# An antibody Fv against an HTH cro/C1-type domain-containing protein

The binder covered a mostly helical surface of its target, an HTH cro/C1-type domain-containing protein. The heavy chain lay over a nonpolar patch rimmed with charged side chains, while the light chain met a neighbouring helix end and loop with exposed backbone. All structures and binding outcomes here were computed, not measured.

Target sequence: MKNRIRELREQKGLTQEQLGEMVGASRQAINAIETEKFEPSIWLAYDISQIFGCSIEEVFLFAESQKKSRADRSRGENRGNQANAI

Starting Fv: VH: EVQLVQSGAEVKKPGSSVKVSCKASGYTSKFAFNSWVRQAPGQGLEWMGEILTGLGITYYAQKFQGRVTITADESTSTAYMELSSLRSEDTAVYYCARYDFPSSGRGPYWGQGTLVTVSS VL: NFMLTQPHSVSESPGKTVTISCTRSSGSIGSGPVQWYQQRPGSAPTTVIYRNSDRPSGVPDRFSGSIDSSSNSASLTISGLKTEDEADYYCQSTDISNNAVVFGGGTKLTVL

Computed backbone of the complex, before any changes:
């Protein structure tokens, strides 16, 4: 999922570790979210957004991340993951 | 319940400095935005800057950059704002406001204000 | 930089409903949460709305907040007006690009 967390975090002068400490996430989790390798829970996304004084949609770019709705994401993506042996 | 108690009113001469304190009493979070906002007589609210307590990171309004210093002493739950090179237009009530993270259903909460008078 | 523009004053009768607007001059109103503060004469501000629409404990549910992307504005709505609601009201948001807090100019509410 495309997001502005790195930009906003660096503007605030926060390291990944410091942001993680504030929201109860590891540095590795913050890095994974920033690099689009992990989708945060809705509450983690909310907490991150509140630190920056932003709405969730201003931090997490749903329209740019997907050309499809949440319904479209549900259609195909979970079946691929269900087949993964690893 | 958390209260913010500020230091008492001050009368200052032009060119001097003032340091206002803001003590949080009661239950507080490790992380909070501690803001300073002033209000000149008959005027609106003007943000001066803030400190992110727990990490010690400060942010200043462009207008006050170079004149204001915001600090915190976490052992006493007290934030400070020092304004230097005072002028008559700095006469105002100075408020502290605190927004804990995570919030506990409170949102921002405010101190009682500190009147600073800069007399010529 | 952006400005938050509020009406200078509004008035309404006890028991009625008033809405105070807060219009953002540039960028989206939705880019940062909006707070609303009440300031009675001679008193410190108190928060009546935070995060666009949340009420702190002890604030009556007749206070409500909303945002509207089409007019690029926030609104504070006070229903069942009481004489004790007579105060100045300020909206506030965040200028992310400059790490700065922005206040509206304030609105004087008179309850006739």
């Amino acid at each position: 999922m495309k997001n502005r967390i790195r930009e906003l975090r660096e503007q605030k002068g926060l390291t990944q570790e410091q942001l993680g400490e504030m929201v109860g996430a590891s540095r590795q989790a913050i890095n994974a979210i920033e690099t689009e390798k992990f989708e945060p829970s809705i509450w983690l996304a909310y907490d991150i957004s509140q630190i920056f004084g932003c709405s969730i949609e201003e931090v997490f770019l749903f329209a740019e991340s997907q050309k499809k709705s949440r319904a479209d994401r549900s259609r195909g993506e979970n079946r691929g993951n269900q087949a993964n042996a690893i | 319940e958390v209260q913010l108690v500020q230091s008492g009113a001050e009368v200052k001469k032009p060119g001097s400095s003032v340091k206002v304190s803001c003590k949080a009493s009661g239950y507080t979070s490790k992380f909070a935005f501690n803001s300073w906002v002033r209000q000149a007589p008959g005027q609106g609210l003007e943000w001066m800057g803030e400190i992110l307590t727990g990490l010690g990171i400060t942010y200043y309004a462009q207008k006050f950059q170079g004149r204001v210093t915001i600090t915190a002493d976490e052992s006493t739950s007290t934030a400070y704002m020092e304004l230097s090179s005072l002028r008559s237009e700095d006469t105002a009530v100075y408020y502290c406001a605190r927004y804990d993270f995570p919030s506990s259903g409170r949102g921002p909460y405010w101190g009682q204000g500190t009147l600073v008078t800069v007399s010529s | 930089n952006f400005m938050l523009t509020q009406p200078h004053s509004v008035s309404e009768s006890p028991g009625k409903t008033v809405t105070i607007s807060c219009t953002r001059s540039s960028g989206s109103i939705g880019s940062g949460p909006v707070q609303w503060y009440q300031q009675r004469p001679g008193s410190a501000p108190t928060t009546v709305i935070y995060r666009n629409s949340d009420r702190p404990s002890g604030v009556p549910d007749r206070f409500s907040g909303s945002i509207d992307s089409s007019s690029n504005s926030a609104s504070l709505t006070i229903s069942g007006l009481k004489t004790e609601d007579e105060a100045d009201y300020y909206c506030q948001s965040t200028d992310i690009s400059n790490n700065a807090v922005v206040f509206g100019g304030g609105t004087k509410l008179t309850v006739l």

Residues were numbered sequentially along each chain, and binder residues are labelled heavy or light. In the starting model, heavy Phe31, Leu52, Leu55 and Phe101 surrounded target Met22. At the rim, heavy Lys30 formed a salt bridge with target Glu21, and heavy Tyr59 rested on target Lys12. Light CDR-L1 followed the target loop from Gly53 to Ser55, CDR-L2 faced target Tyr46 and Gln50, and CDR-L3 reached target Gln11. Each variant was made from the best design so far, called the parent, and compared with it.

## The light-chain rim and the heavy-chain aromatics

With light N99F, the binder was predicted to hold the target about as firmly as the parent did. Light Asn99, in CDR-L3, had hydrogen-bonded to the backbone of target Gln11, whereas the phenylalanine lay against target Gln11, Lys12 and Phe52. Light Ser97 picked up a backbone hydrogen bond to target Gln11, and heavy Phe33 met target Lys12. The gains seemed only to offset the loss, and the change was not kept.

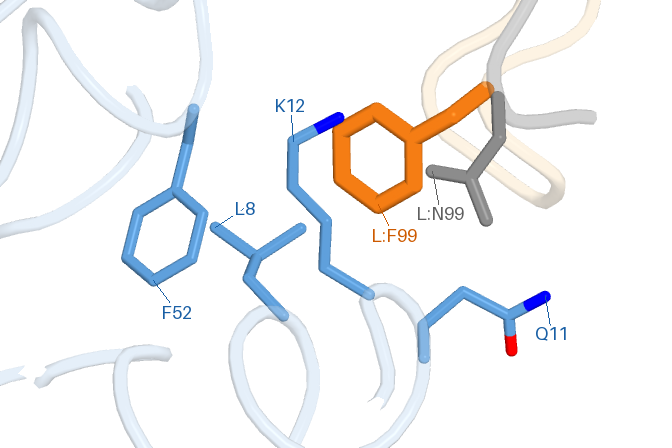
Light N99F near target Leu8, Gln11, Lys12 and Phe52, with the old side chain in gray, the new one in orange and target residues in blue. Throughout, dashed lines are the polar contacts of just the one model drawn; the description keeps to bonds found in a majority of the models.

Under heavy F31I, heavy I57W and light S31E together, predicted affinity fell sharply. In the parent, heavy Phe31 had covered target Glu21 and Met22, and heavy Ile57 had touched target Leu14. Light Ser31 had paired backbones with target Ser55 and rested against target Glu58. The variant could not be placed reliably and was dropped. Repulsion between the new glutamate and target Glu58 was one possible cause, but the changes were not tested separately.

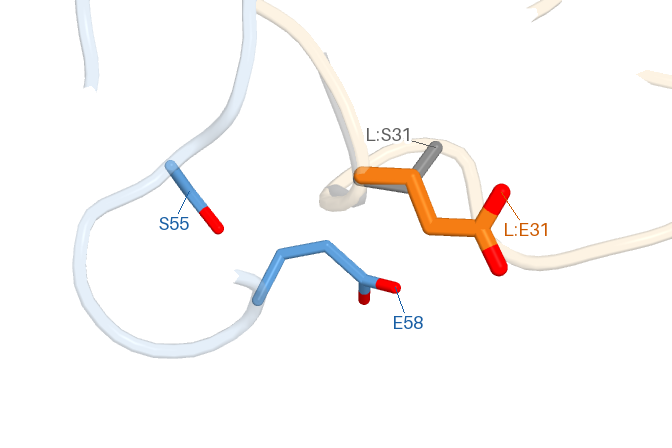
Light S31E beside target Ser55 and Glu58, with the variant laid onto the parent's pose.

Taken alone, the light R51K variant was expected to bind about as tightly as the parent. Light Arg51, in CDR-L2, had hydrogen-bonded to target Tyr46 and leaned on both it and target Gln50. Lysine kept the charge and the hydrogen bond but gave up the packing, apparently at little cost. The parent stayed.

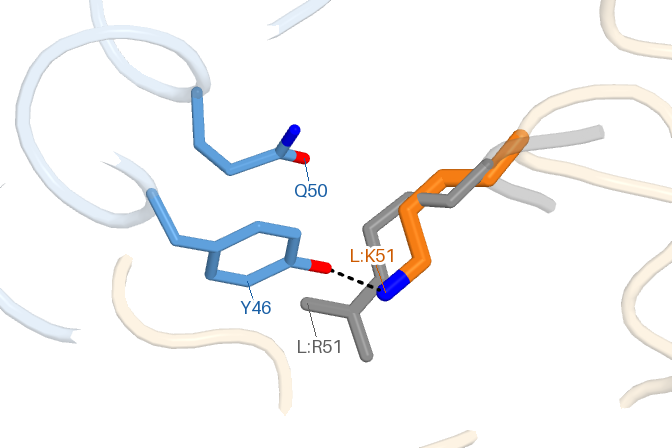
Light R51K beside target Tyr46 and Gln50.

With heavy F101P, light S31D and light N99R, the modelled binder held the target far less firmly. Heavy Phe101, in CDR-H3, had spanned target Met22, Val23, Asp47 and Ile51, while light Ser31 and Asn99 had bonded to the target backbone. No dependable complex emerged, and the variant was discarded. Proline removed a broad aromatic surface and restricted the loop, and aspartate put a negative charge near target Glu58. Either could have contributed, as could the bulky arginine.

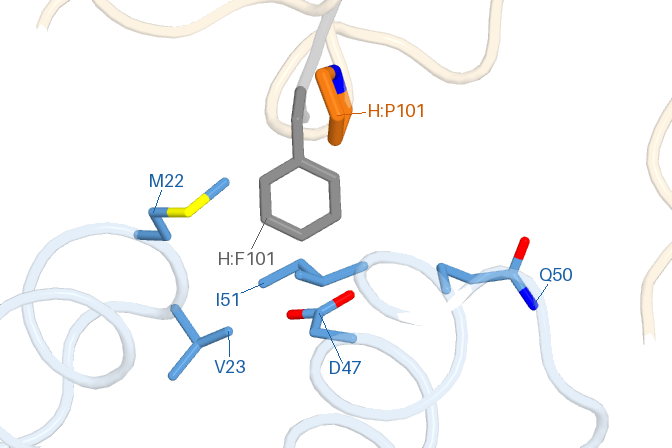
Heavy F101P laid onto the parent's pose, among target Met22, Val23, Asp47, Gln50 and Ile51.

## CDR-L2 opposite target Tyr46 and Gln50

Under light R51I, computed affinity held steady. Isoleucine could not make the arginine's hydrogen bond, and it only grazed target Tyr46, Gln50 and the stretch from Gly80 to Gln82. Light Ser97 gained a backbone hydrogen bond to target Gln11, which may have compensated. A positive charge at this position appeared dispensable, and the parent was unchanged.

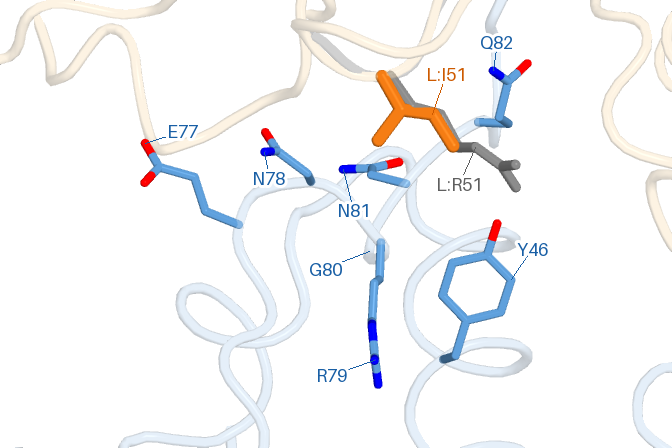
Light R51I near target Tyr46 and Glu77 to Gln82, with the old binder laid onto the new pose.

On its own, the light R51W variant was predicted to bind more tightly, and it became the parent. Local contacts did not explain this, since tryptophan lost the hydrogen bond to target Tyr46 and merely brushed target Gln50. Farther away, light Ile96 and Ser97 both gained backbone hydrogen bonds to target Gln11, and light Pro33 came off target Gly53. The large ring may have helped by shifting how the light chain sat.

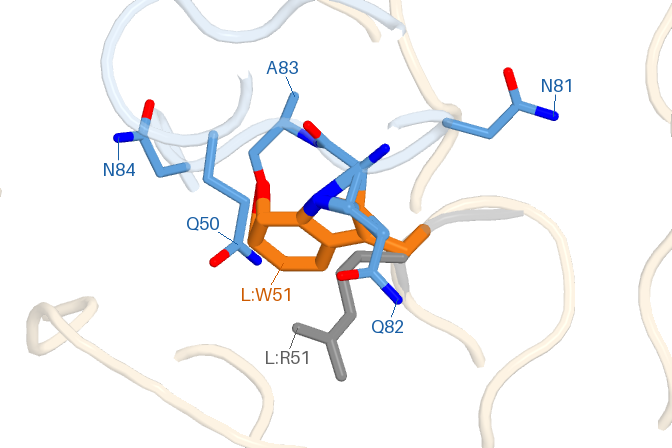
Light R51W near target Gln50 and Asn81 to Asn84, with the old binder laid onto the new pose.

## CDR-H2 and the base of CDR-L1

With heavy L52K, the binder's predicted hold on the target was much weaker. Heavy Leu52, in CDR-H2, had pressed against target Met22, and the lysine variant yielded no trustworthy placement. Burying a charge in that nonpolar cluster was the likely penalty. Leucine stayed.

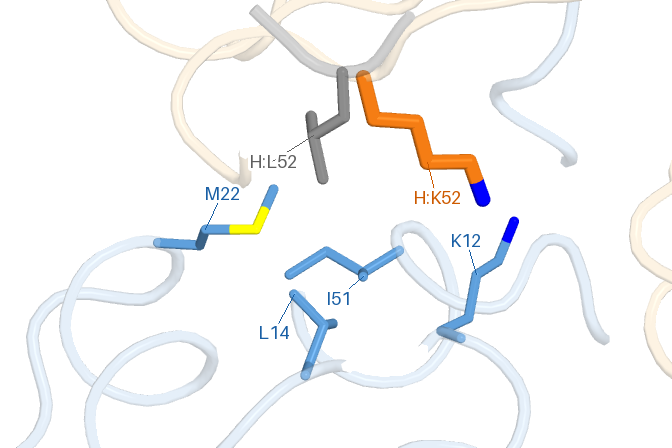
Heavy L52K laid onto the parent's pose, near target Lys12, Leu14, Met22 and Ile51.

Under light Q35L, modelled affinity stayed about level. At this position at the end of CDR-L1, neither glutamine nor leucine made lasting contact with the target. Light Pro33 regained its contact with target Gly53 without evident benefit, and the change was set aside.

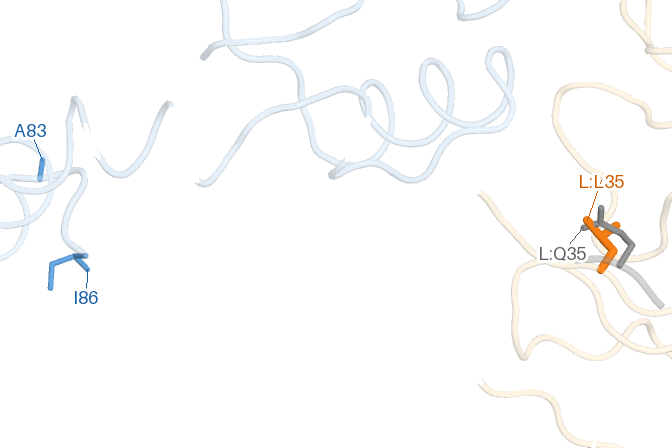
Light Q35L with target Ala83 and Ile86.

Taken alone, the heavy Y59F variant was expected to bind less tightly than the parent. Heavy Tyr59, in CDR-H2, had both lain against target Lys12 and hydrogen-bonded to its backbone. Phenylalanine preserved the packing but lost the bond. Because the two side chains differ only by a hydroxyl, that hydrogen bond probably mattered, and tyrosine was retained.

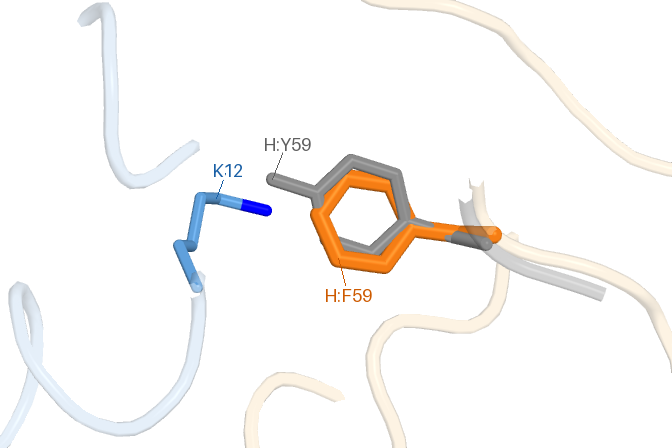
Heavy Y59F beside target Lys12.

With light Q35W, the binder held the target about as firmly in the prediction. Even this much larger side chain found no consistent target contact. Light Pro33 returned to target Gly53, while light Ser31 left target Glu58. Like leucine before it, tryptophan was not carried forward.

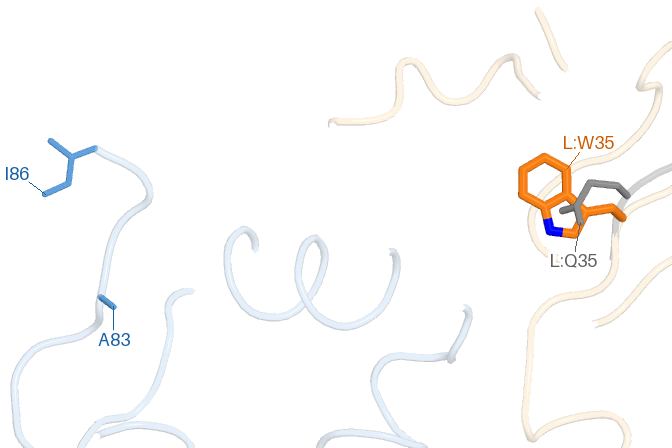
Light Q35W with target Ala83 and Ile86.

## Around the target's Gln50 and Gly53, and behind the contact surface

Under light P33N, predicted affinity went up. Light Pro33, in CDR-L1, had rested on target Cys54. Asparagine fitted against both target Gly53 and Cys54, and its backbone hydrogen-bonded to that of Gly53. Proline has no amide hydrogen to donate, so replacing it plausibly let the two loops pair. Light Asn99 also settled against target Gln11, while light Ser31 lost target Glu58 and light Ile96 lost its bond to target Gln11. This variant became the parent.

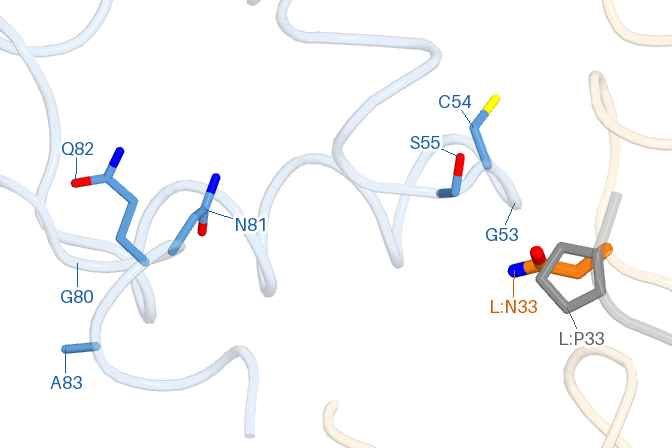
Light P33N with target Gly53 to Ser55 and Gly80 to Ala83.

Taken together, heavy N34I, light W51R and light V101W gave a variant predicted to bind more tightly, and all three changes were kept. Light Trp51 had by now been lying against target Tyr46 and Gln50. The restored arginine hydrogen-bonded to the former and still touched the latter. Heavy position 34 in CDR-H1 and light position 101 in CDR-L3 had no stable target contact before or after, so their more hydrophobic side chains may have supported the loops from within. No single change could be credited, especially as tryptophan had earlier outperformed arginine at light position 51.

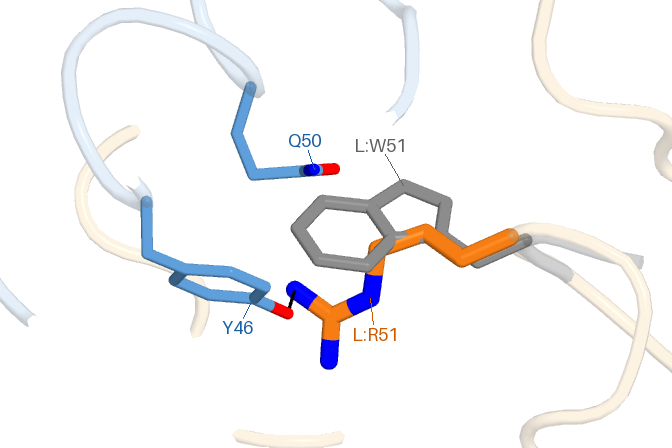
Light W51R beside target Tyr46 and Gln50.

With light N33P, the binder was predicted to hold the target far less firmly. In this parent, light Asn33 had hydrogen-bonded to target Gln50, in addition to pairing backbones with target Gly53 and contacting target Gly53 and Cys54. Proline retained only the packing against target Gly53. The reversal isolated this position and supported the view that its hydrogen bonds were important. Asparagine stayed.

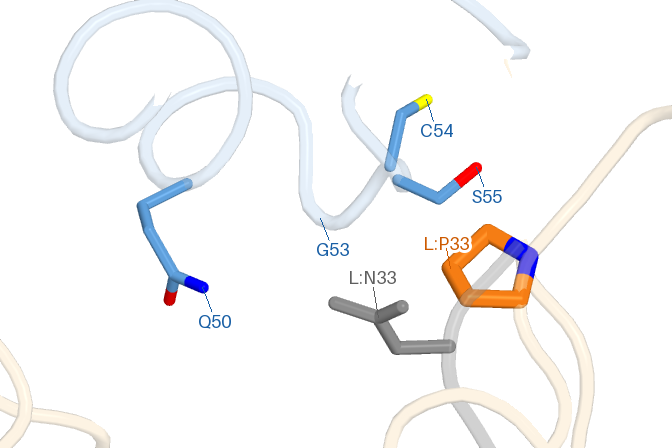
Light N33P with target Gln50, Gly53, Cys54 and Ser55.

Under light G32N, computed affinity was essentially unchanged. Light Gly32, in CDR-L1, had skimmed target Gly53, and asparagine made similarly faint contact with target Gly53 and Cys54. Light Ile96 gained contact with target Leu8. The added side chain seemed to find no useful partner and was not adopted.

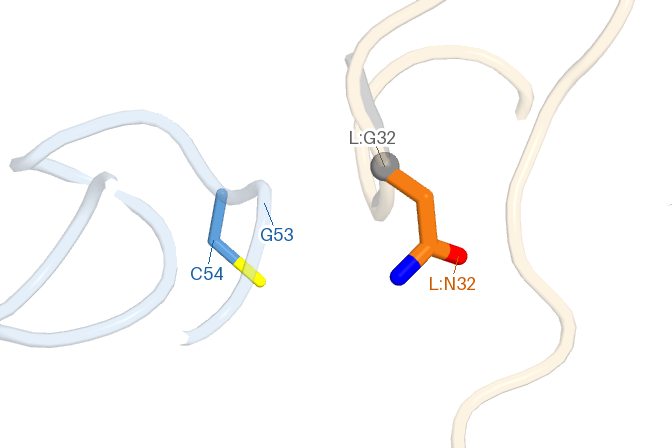
Light G32N beside target Gly53 and Cys54.

By itself, the heavy Y99T variant was expected to bind about as tightly as the parent. Heavy Tyr99, in CDR-H3, had only just reached target Gln50, and threonine made no persistent contact. Heavy Phe33 meanwhile gained contact with target Met22. The tyrosine ring appeared to contribute little, and the parent stood.

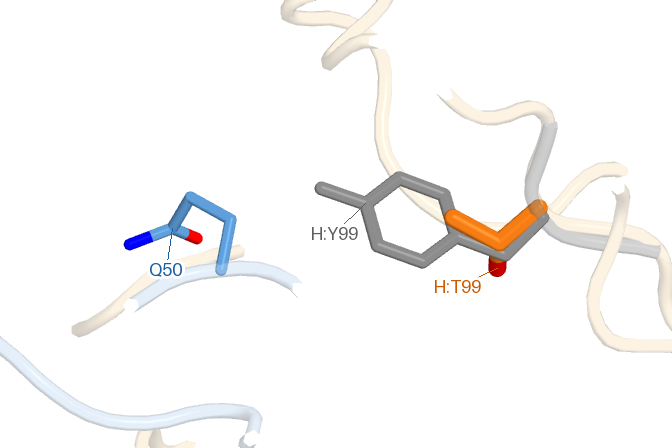
Heavy Y99T near target Gln50.

## The whole interface

The best design carried heavy N34I, light P33N and light V101W, with light position 51 back at arginine. It was predicted to bind far better than the starting Fv, and its interface was modelled with confidence.

Best design: VH: EVQLVQSGAEVKKPGSSVKVSCKASGYTSKFAFISWVRQAPGQGLEWMGEILTGLGITYYAQKFQGRVTITADESTSTAYMELSSLRSEDTAVYYCARYDFPSSGRGPYWGQGTLVTVSS VL: NFMLTQPHSVSESPGKTVTISCTRSSGSIGSGNVQWYQQRPGSAPTTVIYRNSDRPSGVPDRFSGSIDSSSNSASLTISGLKTEDEADYYCQSTDISNNAWVFGGGTKLTVL

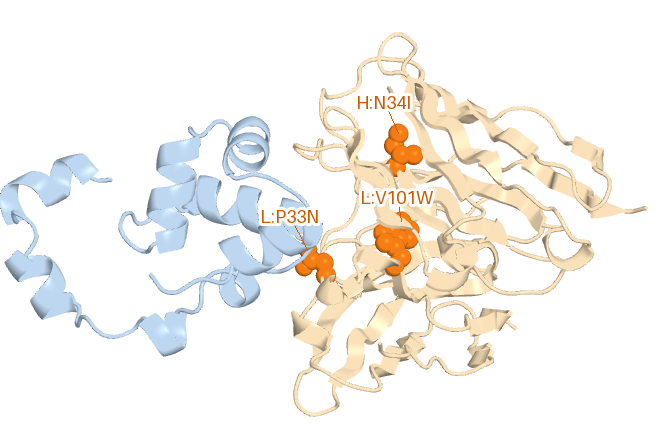
The whole final complex, with the target in pale blue, the binder in pale orange and side chains that differ from the start as orange spheres.

The predictions favored a nonpolar cover over target Met22, supplied by heavy Phe31, Leu52, Leu55 and Phe101, with heavy Lys30 pairing with target Glu21 at its edge. Of these, only heavy Leu52 was tested alone. Around that core, they favored hydrogen bonds to exposed target backbone: tyrosine at heavy position 59 for target Lys12, and asparagine at light position 33 for target Gly53, with a further bond to target Gln50. Light Ser97 and Asn99 bonded to target Gln11, although phenylalanine served about as well at light position 99. Light position 51 accepted charged, aliphatic and aromatic side chains, and the changes tried at light positions 32 and 35 and heavy position 99 made little difference.

The predictions disfavored lysine at heavy position 52, loss of the heavy Tyr59 hydroxyl and proline at light position 33. They also went strongly against both combinations that removed an aromatic ring from target Met22 while placing an acidic residue near target Glu58, though the share of each change remained unresolved.